# Editing an antibody Fv against a phosphopantetheine-binding protein

A serine flanked by an aspartate and a methionine is the signature residue of this site, in the kind of motif where carrier proteins usually attach their cofactor. The target was a phosphopantetheine-binding protein from Betaproteobacteria, possibly a single domain of it, and the binder was an antibody Fv. All structures and outcomes here were computed, and experiments might disagree.

Target sequence: MNLLFSEEAASLASHIETSAYLAPGELVSTAPLFSAGIIDSMSLIELIAFTEKRFDIRVPAEDITLDNWDSLERILAYIARKRG

Starting Fv: VH: QVQLQESGPGLVKPSETLSLTCTVSGGSISSSNYDWGWIRQPPGKGLEWIGSISHSGSTVYNPSLKSRVTISVDTSKNQFSLKMNSMTAADTAVYYCARTLEPLYYDDGILFLPNFGYWGQGTLVTVSS VL: QSALTQPPSVSGAPGQRVAISCTGSSANIGAANSGHWYQQLPRTAPKLLIYGSSKRHSGVPDRFSGSQSGTSASLVITGLQPEDEADYFCQSFYYSLRKLVFGTGTKVTVL

Predicted structure:
């Protein structure tokens, strides 16, 4: 069960790749994003907003942490917890 | 220490476009991890955020103003700018430019929430009626 | 219902303690490190005092402290001094709206 192959996860990965100027498919799911400087604070704000819309979830401010948001893998795990 | 200075016209006619520039000294606008913003304050009133831009050009705008605001950066001049279309008397305010505080507060794992650690002195813009 | 709500004014004598509340909705001011505080002296730019609910910006005296509980943040000034007479604003960011919001402001008067 690889979340990267769902249409929703692919949509999220594509958004991150665009924000980080990565080629399609280049994103490594475990690579640090914000803490490694791959995306900036404004891109993180847009990513959170995109995620809320795409996955129909609410992200309260207390959930905006490195543990939840600093890689594709962490974001997908967070989404699974919020939906399920 | 970083210093910010607003420049631009103090008087704008109704329906025209405001254009302001913030000149940054004592630091580079192209440094990663900082965001740059515009905030305004009508005389005797509170603070209203207009929008922010990262060193890479990513922007977020106040939704109530987004349709008429553009913020841009010019790294070669160490400046960022505000353009605001369709000015009215309600837009009369002191306009501030600002930079976020030092990069990232990870002490408890909380990601950076936008703030403004350093401010310019402000410039009054009056929209004539 | 948009703004972070603050009392319009508070007052205290020199040496006393004053507290300023900042109240938002549970979606916007319920997280540690979400509230920031600014001091604005008359005819000057705002100055960051407290960031991330409780951390003091460089050069801010330790008589200024911040905290957060539930949907409210608080700025406390102990040992109140005449130069503390100013307007104080809280600020947070509403991710669902992509909007940075300042509080309504509180005037501190030193008696």
């Amino acid at each position: 069960m690889n979340l990267l192959f769902s249409e929703e996860a692919a949509s999220l990965a594509s958004h991150i790749e665009t924000s980080a100027y990565l080629a399609p498919g280049e994103l490594v799911s475990t690579a640090p994003l914000f803490s490694a400087g791959i995306i900036d604070s404004m891109s993180l704000i847009e990513l959170i907003a995109f995620t809320e819309k795409r996955f129909d979830i609410r992200v309260p401010a207390e959930d905006i942490t490195l543990d939840n948001w600093d890689s594709l893998e962490r974001i997908l795990a967070y989404i699974a917890r919020k939906r399920g | 220490q970083v210093q910010l200075q607003e420049s631009g016209p103090g008087l704008v006619k109704p329906s025209e476009t405001l254009s302001l520039t913030c000149t940054v000294s004592g630091g580079s606008i192209s440094s990663s991890n900082y965001d740059w913003g515009w905030i305004r304050q009508p005389p005797g009133k509170g603070l209203e955020w207009i929008g922010s831009i990262s060193h890479s050009g990513s922007t977020v705008y106040n939704p109530s103003l987004k349709s008429r605001v553009t913020i841009s950066v010019d790294t070669s001049k160490n400046q960022f700018s505000l353009k605001m279309n369709s000015m009215t008397a309600a837009d009369t305010a002191v306009y501030y430019c600002a930079r976020t505080l030092e990069p990232l507060y990870y002490d408890d794992g909380i990601l950076f929430l936008p703030n403004f650690g350093y401010w310019g002195q402000g410039t009054l813009v009056t929209v004539s009626s | 219902q948009s703004a972070l709500t603050q009392p319009p004014s508070v007052s205290g004598a020199p040496g006393q303690r004053v507290a300023i509340s900042c109240t938002g909705s549970s979606a916007n001011i319920g997280a540690a490190n979400s509230g920031h505080w600014y001091q604005q002296l008359p005819r000057t730019a705002p100055k960051l005092l407290i960031y991330g609910s409780s951390k003091r910006h460089s050069g801010v005296p330790d008589r200024f402290s911040g905290s957060q509980s539930g949907t409210s943040a608080s700025l406390v000034i102990t040992g109140l001094q005449p130069e503390d007479e100013a307007d104080y604003f809280c600020q947070s960011f509403y991710y669902s709206l992509r909007k940075l919001v300042f509080g309504t402001g509180t005037k501190v008067t030193v008696l």

Numbering runs sequentially along each chain, without an antibody scheme. Binder residues are marked VH or VL, and the baseline means the best design at the time.

## Trial 1: VH S52->H and VH S56->D

This pair of CDR-H2 edits was expected to hurt. Small serines gave way to a ring and an acid, but neither the starting Fv nor the variant could be placed reliably on the target, so contacts offered no explanation. Both edits were dropped.

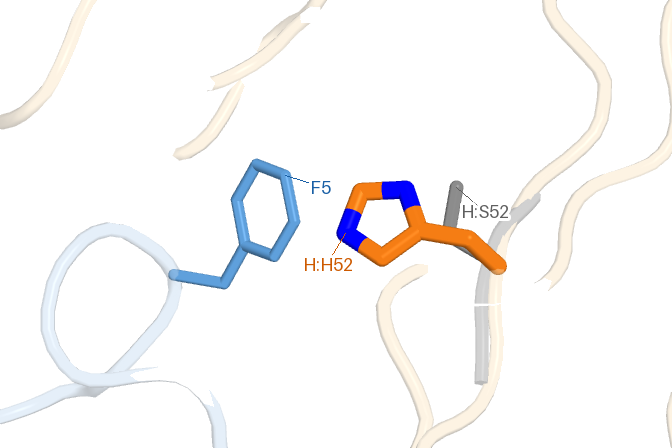
VH S52->H near target F5, with the old binder laid onto the new pose, the old side chain gray, the new one orange and the target blue. Here and below, any dashes link polar atoms that lie close in one sampled model; the description keeps to bonds found in a majority of the models.

## Trial 2: VH L104->M and VH L111->W

Replacing these CDR-H3 leucines was also expected to hurt. Flexible methionine and bulky tryptophan kept the loop hydrophobic, but the Fv still had no settled position. The starting design remained the baseline.

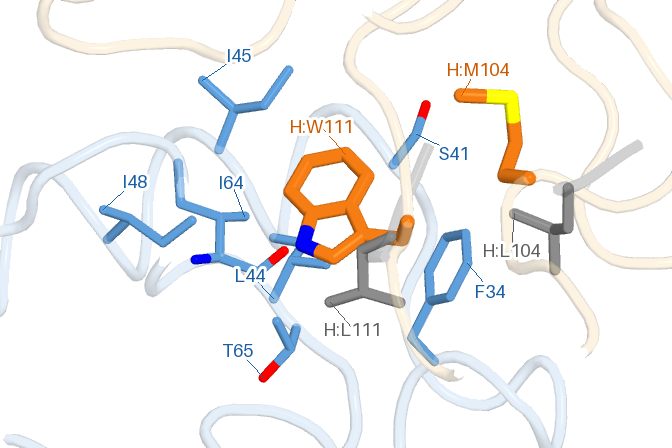
VH L104->M and VH L111->W with target F34, L44, I45 and I64.

## Trial 3: VH Y106->W and VH L111->W

Together these tryptophans were expected to make little difference. The added aromatic surface in CDR-H3 left the docking uncertain, and neither was kept.

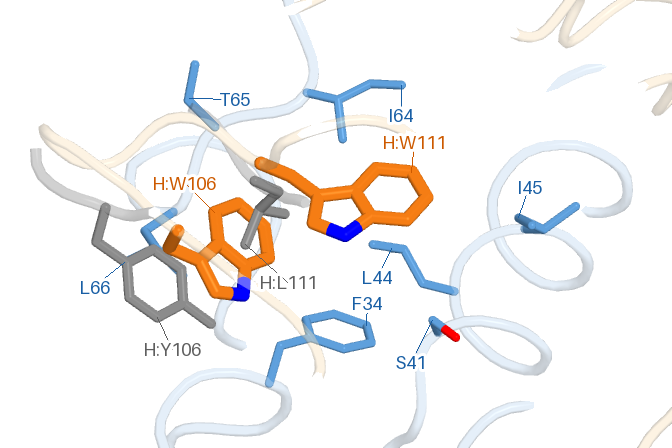
VH Y106->W and VH L111->W with target F34, L44, I64 and L66.

## Trial 4: VH S56->R

This edit was expected to help greatly, and it entered the baseline. With serine there had been no dependable pose. Now the complex was defined, with the CDR-H2 arginine hydrogen-bonding to the backbone of target G37 and I38 and lying against D40.

Arginine carries hydrogen-bond donors on a long arm, well suited to exposed loop carbonyls, and its charge complements a nearby aspartate. It probably anchored the Fv to this loop. Aspartate here, as in trial 1, could have offered neither feature, although that edit was never tested alone.

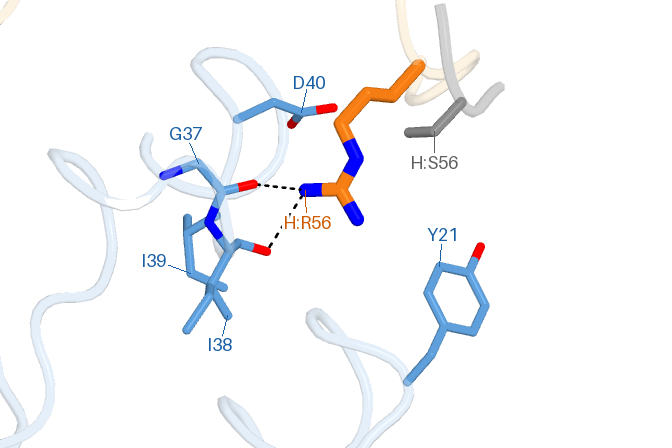
VH S56->R with target G37, I38, I39 and D40.

## Trial 5: VH D107->N

Swapping the acid for its amide was expected neither to help nor to hurt. Neither version of this CDR-H3 residue held a lasting contact with the target, which probably explained the indifference to charge. VH V60 picked up target I45 elsewhere, but the baseline stood.

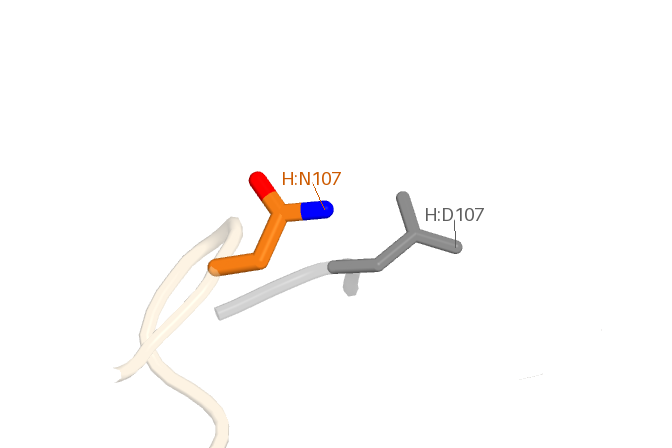
VH D107->N, with no target residue near enough to draw.

## Trial 6: VH V60->T and VL S96->N

The combination was expected to hurt badly and was discarded. In the baseline, VH V60 rested on target M42, while VL S96 in CDR-L3 only grazed target E52. Afterwards the Fv could no longer be docked with confidence. Threonine keeps valine's shape but trades a methyl for a hydroxyl, plausibly a poor partner for methionine. The VL edit may also have contributed.

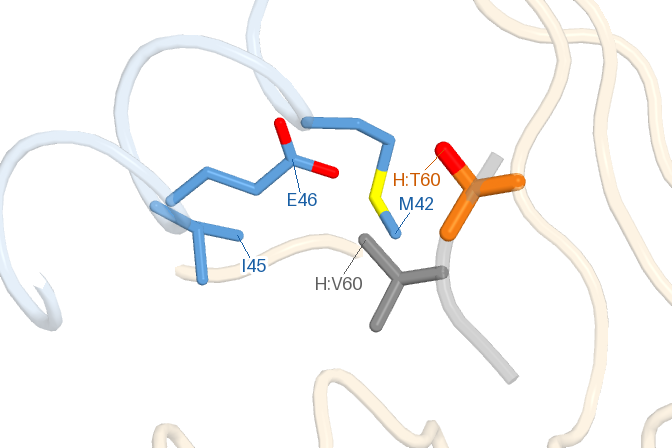
VH V60->T with target M42, I45 and E46.

## Trial 7: VH V60->T and VH F112->N

These edits, too, were expected to hurt severely. VH V60 had covered target M42, and VH F112 in CDR-H3 had leaned on target S41 and I45. With both made polar, the pose was again lost. The threonine shared with trial 6 was the natural suspect, but it was never isolated, and removing the phenyl ring could have been costly itself. Neither edit went forward.

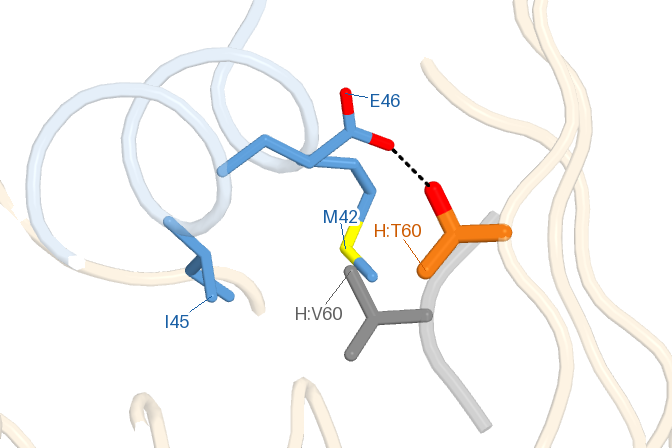
VH V60->T beside target M42, I45 and E46.

## Trial 8: VH S58->N and VL I29->R

This pair was expected to help, and both edits were kept. In CDR-H2, VH S58 had hydrogen-bonded to target D40 and touched M42. Asparagine kept the bond, shifted its packing onto D40 and added a hydrogen bond to target S43. VH V60 also gained contact with target I45.

In CDR-L1, VL I29 had made no consistent contact, and the arginine merely brushed target E52 and R58. The amide bridging polar groups on either side of target M42 seemed the likelier source of the gain, but no variant separated the edits.

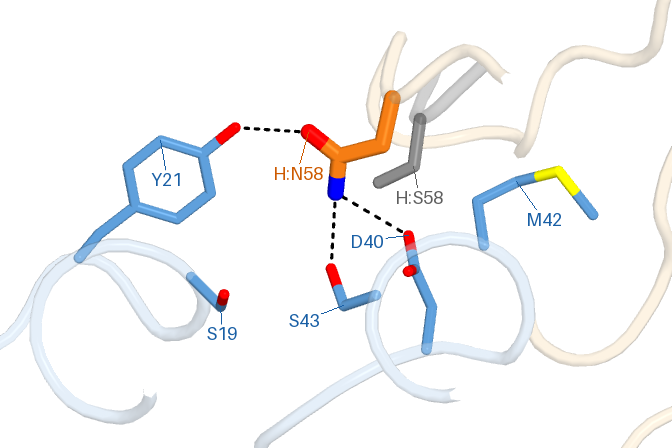
VH S58->N with target D40, M42 and S43.

## Trial 9: VH L113->I

No real change was expected from this edit. The CDR-H3 leucine had no stable partner in that baseline, and isoleucine only skimmed target A61. Moving the branch point apparently buried little extra surface, and leucine stayed.

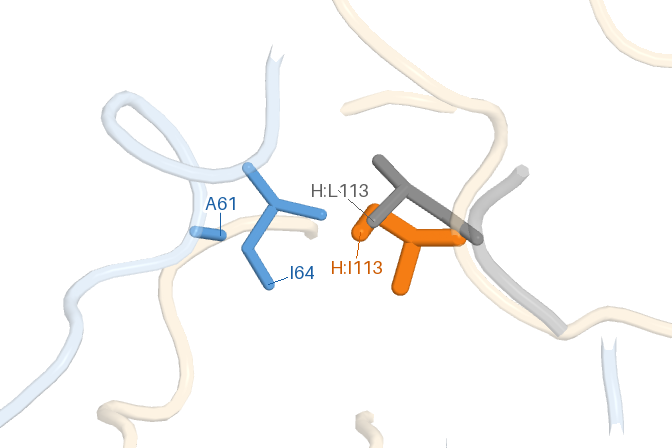
VH L113->I with target A61 and I64.

## Trial 10: VH P114->L and VH N115->T

Changing these CDR-H3 neighbours was expected to help, and both joined the baseline. The proline had scarcely reached target I45, whereas leucine settled against M42 and I45. VH position 115 made no steady contact before or after.

The rest of the loop adjusted: VH P103 gained target F34, VH L111 lost target L44 and T65, and VH F112 lost target S41. Better coverage of the helix's hydrophobic face may have outweighed those losses, though removing proline or adding threonine could also have reshaped the backbone.

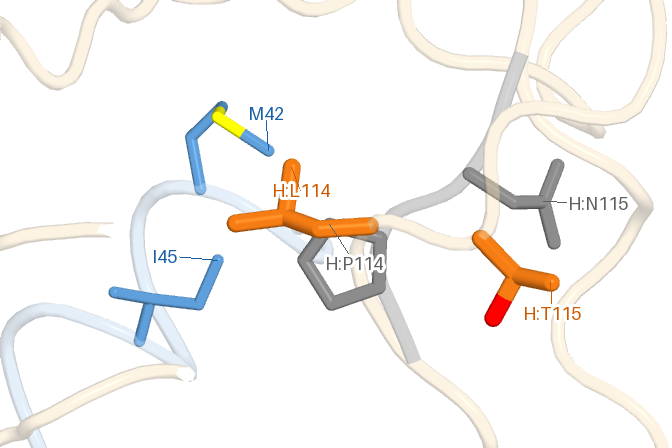
VH P114->L and VH N115->T with target M42 and I45.

## Trial 11: VH V60->I and VH L111->F

Enlarging both side chains was expected to hurt, so the baseline held. Isoleucine sat on target M42 as valine had. VH L111 had contacted target F34 and L66, with a main-chain hydrogen bond to I64. Phenylalanine preserved all of this and added packing against target L44, I64 and T65.

In CDR-H2, however, VH S54 stopped packing against target D40, and VH N58 lost its bond to target S43 while gaining contact with M42. The extra bulk at VH position 60 may have disturbed that polar network.

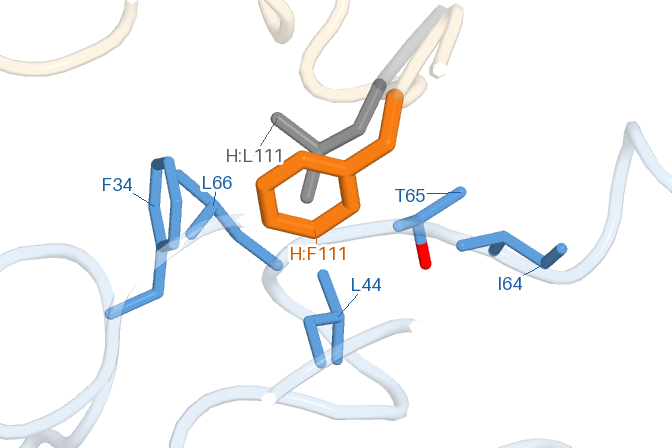
VH L111->F with target F34, L44, I64, T65 and L66.

## Trial 12: VH L111->F and VH L113->I

This pairing was likewise expected to hurt and was set aside. The phenylalanine again spread beyond target F34 and L66, but its backbone bond to I64 disappeared. VH L113, which by now lay against target L44, switched to I45 as isoleucine, and VH Y105 gained target F34. A beta-branched neighbour, harmless on the earlier baseline, might have pulled this loop out of register, although the cause remained uncertain.

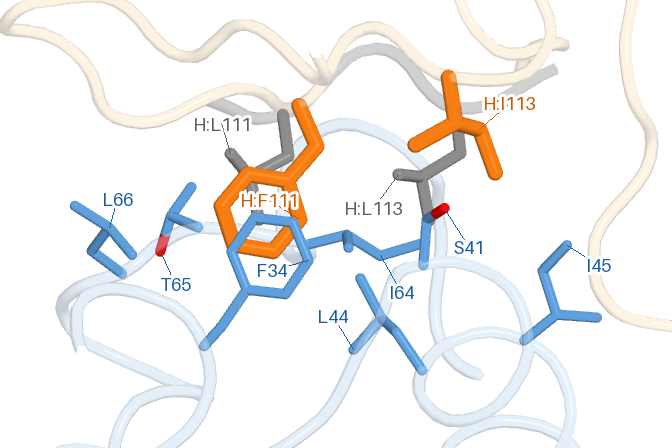
VH L111->F and VH L113->I with target F34, L44, I45, I64 and L66.

## Trial 13: VL Y95->N

The expected effect was roughly neutral. The CDR-L3 tyrosine had covered target I45, I48, A49 and I64. Asparagine retained I48, packed against target E52, and hydrogen-bonded to E52 and the backbone of target V59. The new polar contacts seemingly offset the lost hydrophobic ones. Tyrosine remained in the baseline.

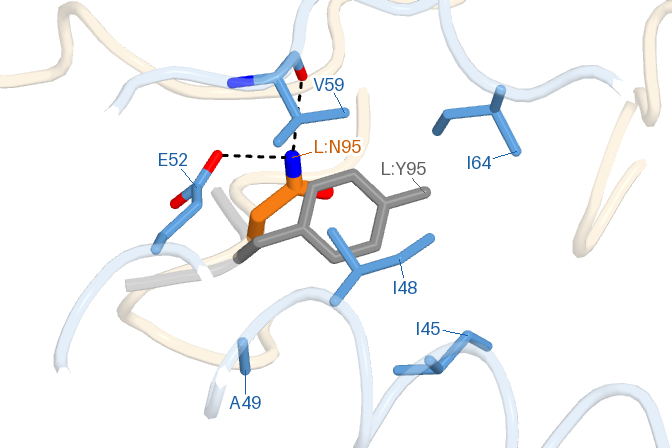
VL Y95->N with target I45, I48, A49, E52, V59 and I64.

## Trial 14: VH Y105->D and VH L111->F

Together these edits were expected to help, and both were carried forward. VH Y105 had rested on target L66, while the aspartate found no steady partner. Phenylalanine extended the leucine's contacts to target L44, I64 and T65 and kept the backbone bond to I64. VH N33 and VH L104 closed onto target F34, although VH S54 lost its packing against target D40.

The ring had touched the same residues in trials 11 and 12, so its packing alone could not explain the gain. Here the hydrogen bonds to target I64 and S43 both survived, and removing the tyrosine may have given the loop room to settle.

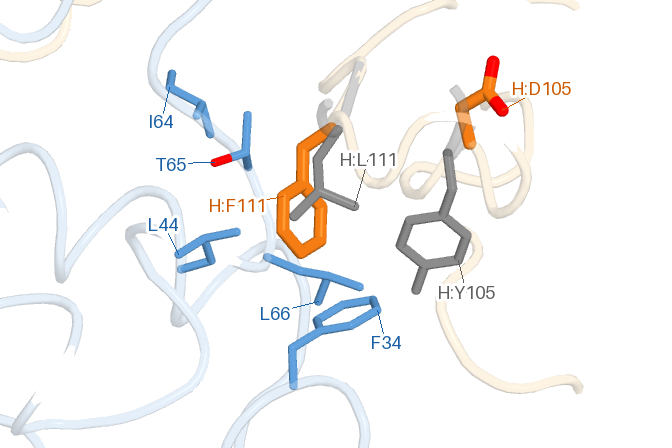
VH Y105->D and VH L111->F with target F34, L44, I64, T65 and L66.

## Trial 15: VL S96->T

This edit was expected to leave binding much as it was. The serine already bonded to target E52 through its backbone, and threonine added a side-chain hydrogen bond. Meanwhile VH P103 lost target F34. The changes may have cancelled, or the new bond may have offered little over water. The edit was not kept.

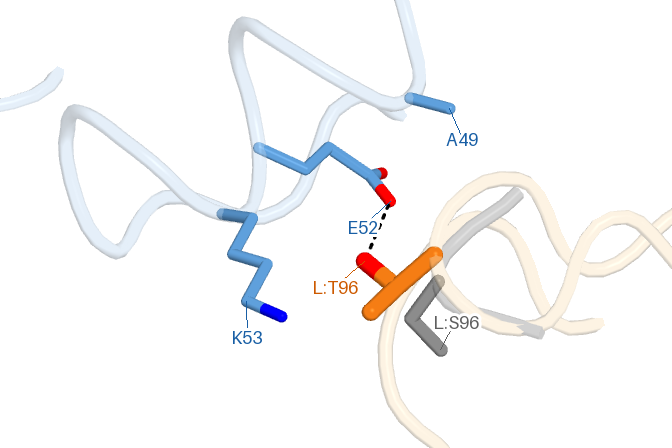
VL S96->T with target A49, E52 and K53.

## The resulting Fv

The best design overall came from trial 14 and was predicted to be far better than the start. It carried VH S56->R, VH S58->N, VH Y105->D, VH L111->F, VH P114->L, VH N115->T and VL I29->R, and its interface was modelled with confidence.

Final Fv: VH: QVQLQESGPGLVKPSETLSLTCTVSGGSISSSNYDWGWIRQPPGKGLEWIGSISHRGNTVYNPSLKSRVTISVDTSKNQFSLKMNSMTAADTAVYYCARTLEPLDYDDGIFFLLTFGYWGQGTLVTVSS VL: QSALTQPPSVSGAPGQRVAISCTGSSANRGAANSGHWYQQLPRTAPKLLIYGSSKRHSGVPDRFSGSQSGTSASLVITGLQPEDEADYFCQSFYYSLRKLVFGTGTKVTVL

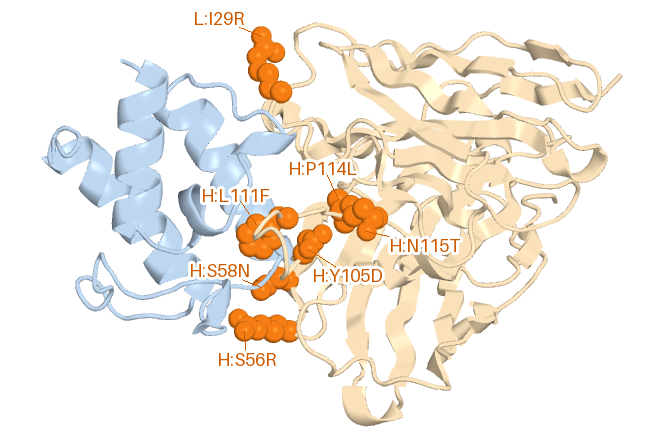
The final complex, with the target pale blue, the binder pale orange and side chains that differ from the start as orange spheres.

## What this target wants

The predictions favored hydrogen-bonding side chains around target D40: VH R56 reaching the G37 and I38 backbone, VH N58 bridging D40 and S43, and VH S54 bonding to D40. VH D35 engaged the signature serine, target S41.

Beside these, they favored aliphatic cover, with VH V60 on target M42 and VH L114 across M42 and I45. The target patch of F34, L44, I64 and L66 suited hydrophobic CDR-H3 residues, including VH F111 when its backbone stayed paired with I64. VL Y95 covered target I45 and I48, though asparagine served about equally, and VL R98 formed a salt bridge with target E46.

The predictions disfavored combinations that made the contacts with target M42 and I45 polar, or that added bulk while sacrificing hydrogen bonds to target S43 or I64.